# Designing a minibinder against the bacterial zinc uptake regulation protein

This site on the bacterial zinc uptake regulation protein poses a problem of mixed chemistry. Its helices present leucines and aromatic rings beside charged and polar groups, so a binder must cover nonpolar surface while leaving those groups water or a partner.

Target sequence: MPLLTEKLTSNQQTVLNLLEGTKGPLKAYAILFDIQKKGIKSPLQVYRALDKLIEIGKVHKIESKNSYIACSNNNCNSQTSTSFLICEMCDKVTELKKNNLSVYFSKESEKSNFKYTKHNLEIFGICQKCKKKI

Starting minibinder, 78 residues: GKTEKELDRDLLNAKSMDEAYFIMLAYYMDNGLMQEFFKELEKYVDVSEMSEEEKNKLYEQAFKEMVEARIAFLKAQQ

A model of the two together, with the target as the first chain:
């Protein structure tokens, strides 16, 4: 088990607070721009803080959107699998919680003699709000 | 994401080196190039005994120099 009691640095906490306070994911440029106003003057230090937050599972990158979102699970760590529902009409992102995807992928991976460890999924479709518009 | 052609156009049109730095850093983040940048730099500089602050200063200066060099190259092509 990695040490889970290690305190976040000031930079890491500042970046995490920004992402936790924002509805939906933020793109890299938006994070870099907004954070400099909060006392982190070096853009590369913002990246290094963000990179560490991703490594420990507090932040997730949504690859299709080149965007970052704070983890919303109860137990976010480096082994956490993620599944995102992404609306193709309004870009709303919702994290799937409580699902059987890990069980399913473990079984499918065994068919290929492959040891499953984790997954990151992006699932595209139409959210409830947008379904009402069509 | 931004293509390399779009990056180069934005770099040439940047109004300051600070803006160019942001443009390049965002491009590197969007294209998964940050770890390769660190790895390449560390081939030439031993960081194993550096503090986090020393590494931050090293990486910041090296990235800035890379941005400056690319802009100089692009201007020479005009």
């Amino acid at each position: 088990m990695p040490l889970l009691t290690e305190k976040l640095t000031s930079n890491q906490q500042t970046v995490l607070n920004l992402l936790e306070g924002t509805k939906g994911p933020l793109k890299a440029y938006a994070i870099l721009f907004d954070i400099q106003k909060k006392g982190i003057k070096s853009p590369l230090q913002v990246y290094r803080a963000l990179d560490k937050l991703i490594e420990i599972g507090k932040v997730h990158k949504i690859e299709s959107k080149n965007s970052y979102i704070a983890c919303s699970n109860n137990n976010c760590n480096s082994q956490t699998s993620t599944s995102f529902l992404i609306c193709e009409m309004c870009d709303k992102v919702t994290e799937l919680k409580k699902n059987n995807l890990s069980v399913y992928f473990s079984k499918e991976s065994e068919k290929s003699n492959f040891k499953y460890t984790k997954h990151n999924l992006e699932i595209f479709g139409i959210c409830q709000k947008c379904k009402k518009k069509i | 994401g931004k293509t390399e052609k779009e990056l180069d156009r934005d770099l040439l049109n940047a109004k300051s080196m600070d803006e160019a730095y942001f443009i390049m850093l965002a491009y590197y983040m969007d294209n998964g190039l940050m770890q390769e940048f660190f790895k390449e730099l560390e081939k030439y500089v031993d960081v194993s005994e550096m503090s986090e602050e020393e590494k931050n200063k090293l990486y910041e200066q090296a990235f800035k120099e890379m941005v400056e060099a690319r802009i100089a190259f692009l201007k020479a092509q005009q």

Each step makes one or more substitutions in the parent, the best design so far. All structures and outcomes are computational predictions, not laboratory measurements.

## Step 1: Y21→D/F22→E

In binder helix 2, Y21 rests on target P43, while F22 lies against target Y29, L32, Q36 and P43. With both made acidic, predicted binding is essentially unchanged, and the parent stays. D21 has no stable contact and E22 only grazes the target, but binder E60 gains a hydrogen bond to target Q45. The contacts do not explain why losing both rings costs so little.

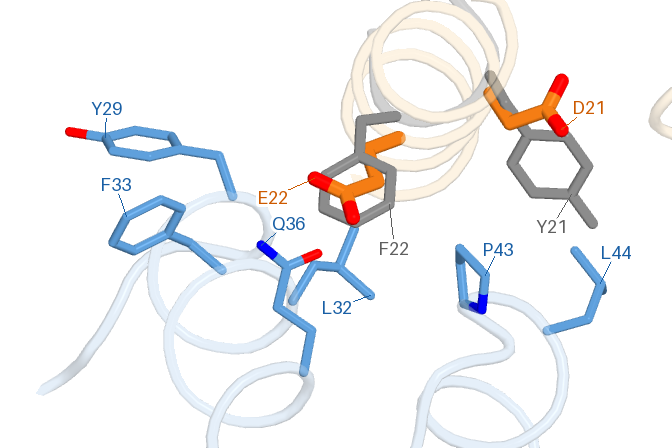
Y21→D/F22→E near target Y29, L32, Q36 and P43, with old side chains gray, new ones orange and target residues blue. Dashes in these pictures mark polar contacts in a single prediction; the text counts only contacts that most of the models share.

## Step 2: F22→K

The same phenylalanine, spanning target Y29 to P43, now becomes lysine. This variant is predicted to bind worse and is dropped. It cannot be placed reliably on the target. Since glutamate is tolerated here in step 1, the trouble may be positive charge near the target's lysines.

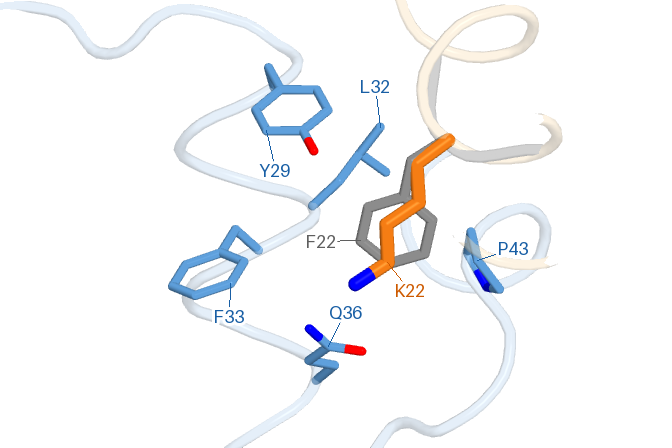
F22→K laid onto the parent's pose, with target Y29, L32, F33, Q36 and P43.

## Step 3: D18→E/L25→A

Binder D18 has no lasting contact, whereas L25 touches target L32, P43 and L44. The pair is computed to be favorable and is carried forward. E18 hydrogen-bonds to target Q36, and A25 keeps only P43. In helix 3, binder M34 and F38 gain contact with target L44 and R48, respectively. Glutamate's longer reach may help, or alanine may let the helices settle differently; their effects cannot be separated.

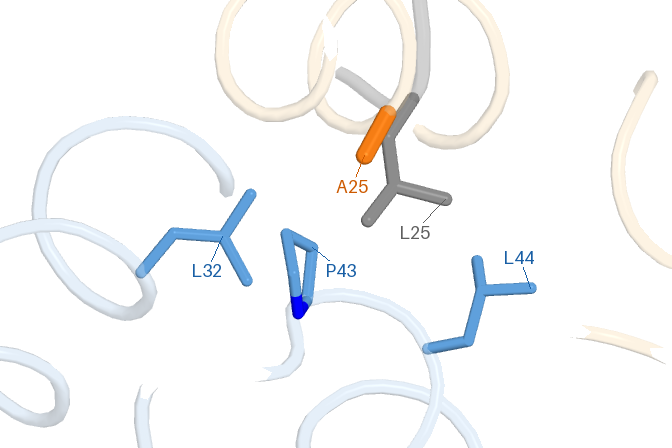
L25→A beside target L32, P43 and L44.

## Step 4: D30→N/E60→S

Binder D30 sits against target N66, and E60, in helix 4, hydrogen-bonds to target S42. The modelled interaction gets much weaker, so both acids stay. No dependable bound arrangement emerges. Losing negative charge may matter against this lysine-rich target, though neither substitution can be blamed alone.

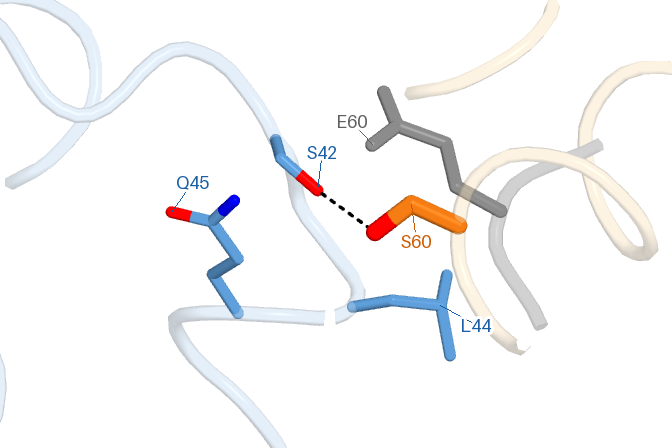
E60→S with target S42, L44 and Q45.

## Step 5: F38→M

F38, in binder helix 3, leans on target Y47 and R48. The methionine variant is a better predicted binder and becomes the parent. M38 keeps both partners, and binder Y59 regains contact with target L44. A flexible chain probably fits this space more easily than a rigid ring.

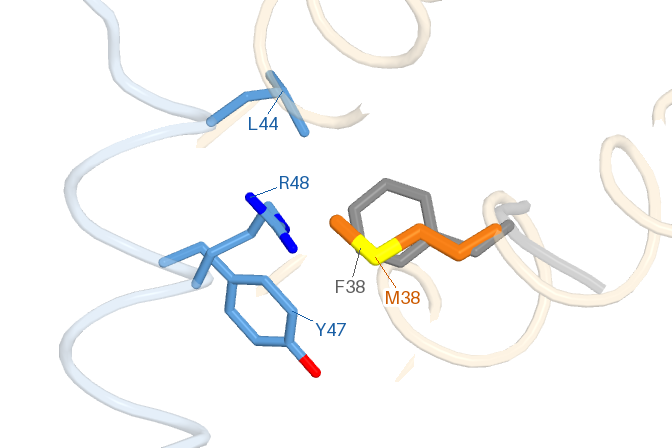
F38→M near target L44, Y47 and R48.

## Step 6: A26→P/F63→I

Binder A26 touches target Y29, and F63, in helix 4, covers target L44. Predicted binding is reduced, and the pair is discarded. P26 adds target A28 and L32, but I63 scarcely reaches L44, and binder D30 loses its backbone hydrogen bond with target N66. Proline, lacking an amide hydrogen, may distort helix 2, or isoleucine may be too short.

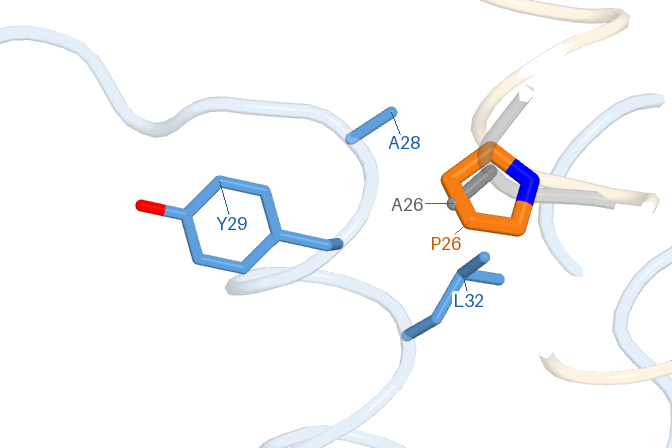
A26→P with target A28, Y29 and L32.

## Step 7: M34→I/Q35→F

In binder helix 3, M34 contacts target L44 and Y47, while Q35 brushes target Y47 and D51. The variant is predicted to bind far worse, and the parent stands. I34 retains only Y47, F35 hardly meets it, and binder Y59 loses L44. Uncovering that leucine is a plausible cause, as is adding a ring with little to rest on.

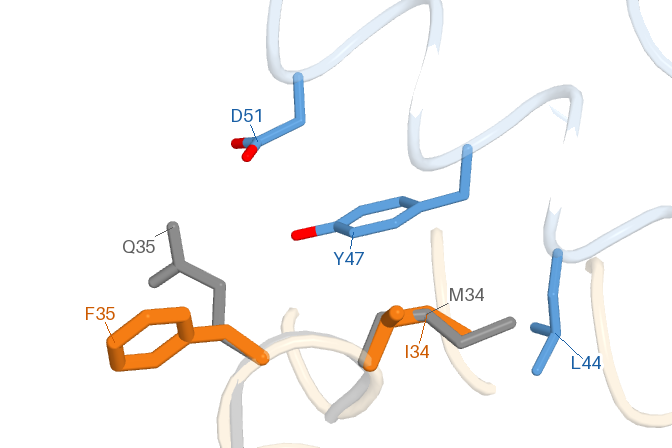
M34→I/Q35→F beside target L44, Y47 and D51.

## Step 8: F63→M

Binder F63, which lies on target L44, is now replaced on its own. Methionine is computed to be strongly unfavorable and is not kept. M63 finds no steady partner, suggesting that a broad, rigid ring is needed to hold this contact. The exchange favored at binder position 38 therefore does not transfer here.

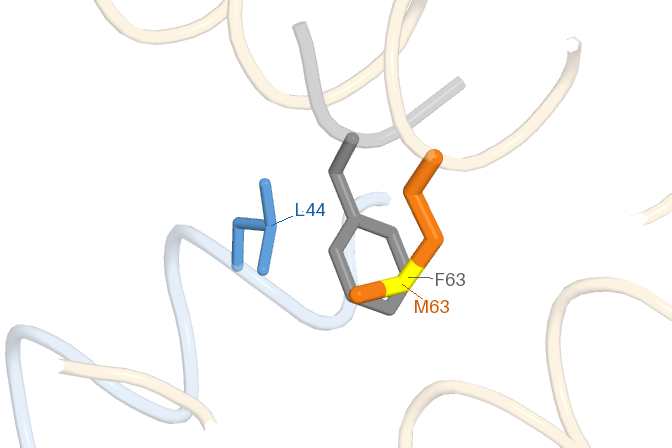
F63→M next to target L44.

## Step 9: F22→L

In the current parent, binder F22 touches target L32 and Q36. With leucine, predicted binding is improved, and this design takes over as parent. L22 meets target Y29, F33 and P43, while binder A26 gains target A28. The smaller, branched side chain seems to fit better among these nonpolar rings.

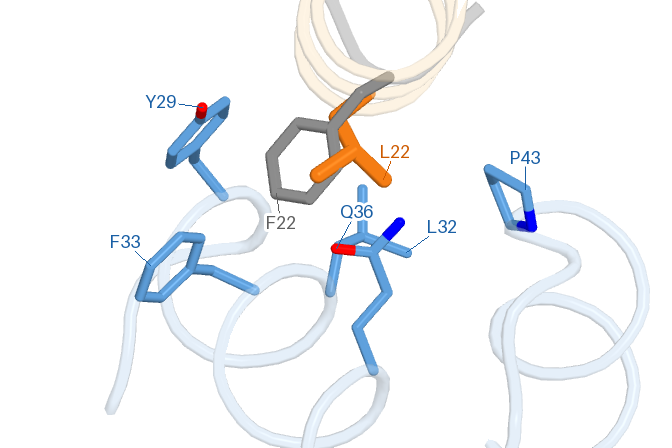
F22→L among target Y29, L32, F33, Q36 and P43.

## Step 10: N56→T

N56, in binder helix 4, lies against target Q45 and R48 and hydrogen-bonds to the arginine. The modelled interaction stays about as strong, so asparagine remains. T56 gives up the packing against R48 but preserves the hydrogen bond and the Q45 contact, which may be enough.

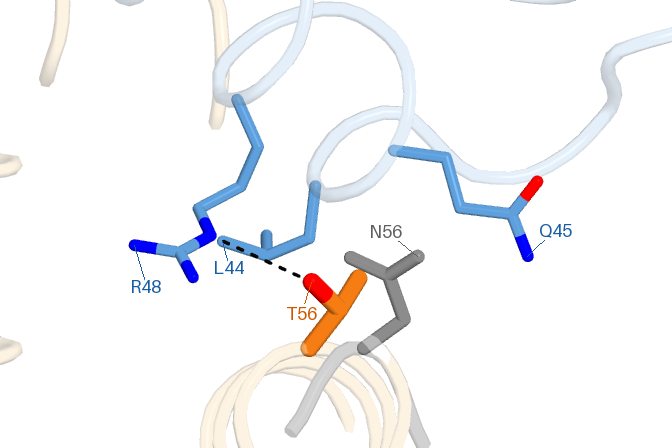
N56→T with target L44, Q45 and R48.

## Step 11: D30→T

Binder D30 rests on target N66 and shares a backbone hydrogen bond with it. Threonine gives a much poorer predicted binder and is rejected. T30 still touches N66, but the hydrogen bond disappears. Branching near the backbone may disturb the geometry, and lost charge could contribute both here and in step 4.

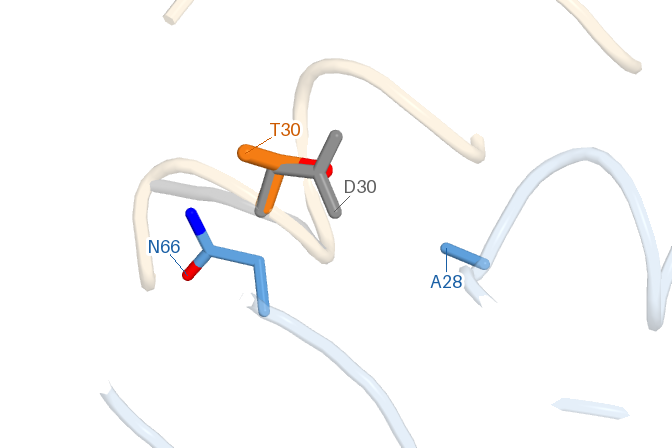
D30→T near target A28 and N66.

## Step 12: L22→Y/N56→T

Binder L22 contacts target Y29, F33 and P43, while N56 engages target Q45 and R48. Predicted binding is greatly reduced, and neither substitution is retained. Y22 leaves Y29 and F33 and hydrogen-bonds to the backbone of target I40 and K41; binder A26 loses target A28. T56 still bonds to R48. Because N56→T alone is neutral, tyrosine is the likely cause, its new bonds apparently failing to repay the lost fit.

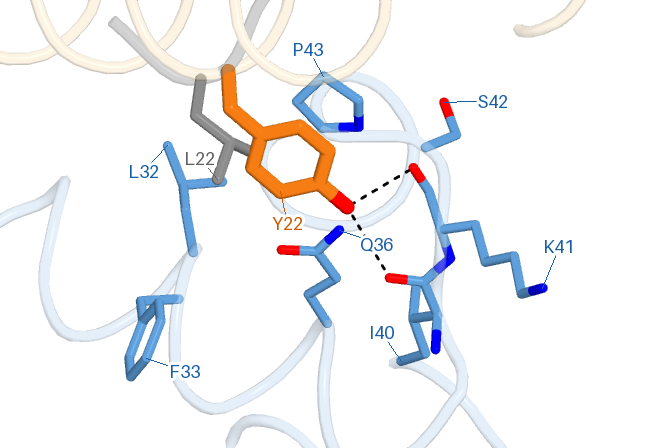
L22→Y with target L32, F33, Q36, I40, K41 and P43.

## Step 13: Q35→E/E52→D

Binder Q35 now hydrogen-bonds to target D51, and E52, in helix 4, forms a salt bridge and a backbone hydrogen bond with target R48. Predicted binding is about the same, leaving the parent in place. D52 keeps both interactions, while E35 loses D51 and only skims target Y47. Either acid appears able to serve the arginine.

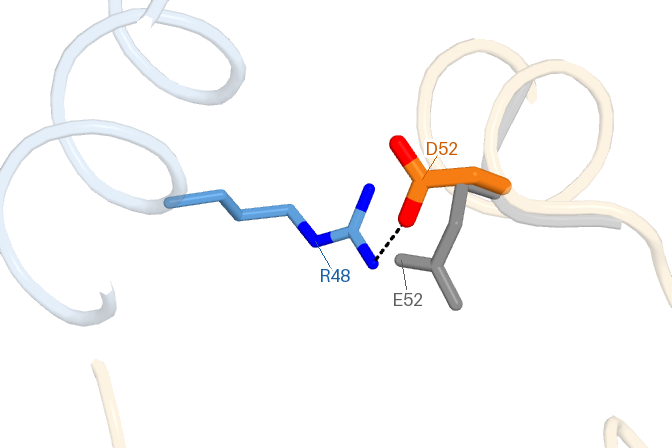
E52→D beside target R48.

## Step 14: F63→K

Lysine replaces the binder ring that covers target L44. The modelled interaction gets far weaker, so F63 stays. The variant has no reliable placement. A flexible, charged chain presumably covers leucine poorly, consistent with the other replacements of this ring.

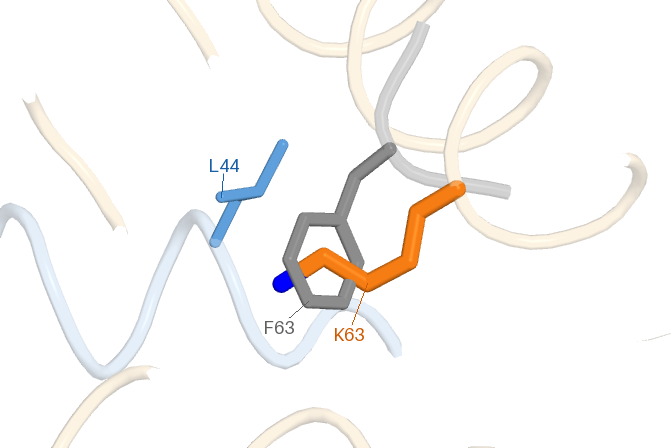
F63→K next to target L44.

## Step 15: M29→V/N56→Q

M29, in binder helix 2, reaches among target A28, L32, Y47 and Y68, and N56 contacts target Q45 and R48. The combination is computed to be highly unfavorable and is set aside. Its bound position is too uncertain to read contacts from. Valine probably cannot fill methionine's space, although the longer glutamine may also be responsible.

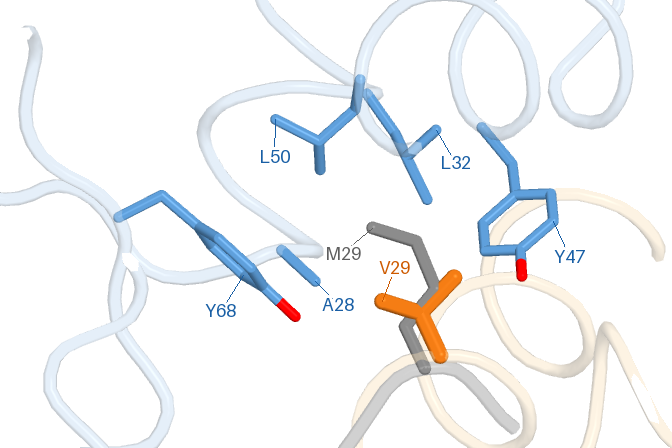
M29→V among target A28, L32, Y47, L50 and Y68.

## Step 16: Q35→E

Binder Q35, the hydrogen-bond partner of target D51, changes alone. Predicted binding is roughly unchanged, and the parent is retained. E35 makes only glancing contact with target Y47, and binder E60 loses its hydrogen bond to target S42. Neither that bond nor the one to D51 seems essential.

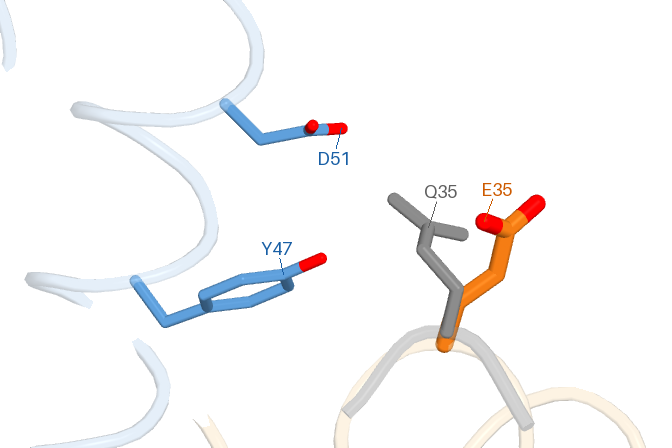
Q35→E with target Y47 and D51.

## The resulting design

The best design comes from step 9, carries D18→E/F22→L/L25→A/F38→M, and is predicted to bind far better than the start, with a confidently modelled interface.

Final sequence: GKTEKELDRDLLNAKSMEEAYLIMAAYYMDNGLMQEFMKELEKYVDVSEMSEEEKNKLYEQAFKEMVEARIAFLKAQQ

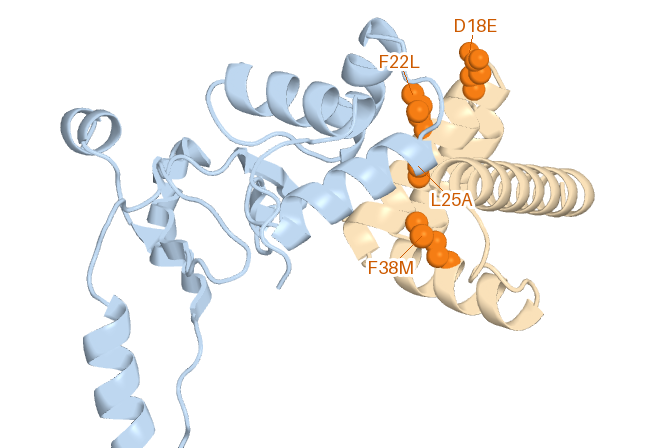
The final complex, with the target pale blue, the binder pale orange and side chains that differ from the start as orange spheres.

## What this target wants from a binder

The predictions favor a nonpolar core shaped position by position: binder leucine 22 against target Y29, F33 and P43, methionine 38 against target Y47 and R48, and phenylalanine 63 over target L44. They also favor long methionines at binder positions 29 and 34, around target Y47, small alanines at 25 and 26, and glutamate at 18, although that evidence comes only from paired substitutions.

Among polar contacts, they favor keeping binder aspartate 30 beside target N66. Target R48 accepts either acid at binder position 52 and asparagine or threonine at 56, while position 35 tolerates glutamine or glutamate.

The predictions argue against lysine and probably tyrosine at binder position 22, threonine at 30, and removing the ring at 63. Proline at 26 and phenylalanine at 35 are also suspect, though neither is tested alone.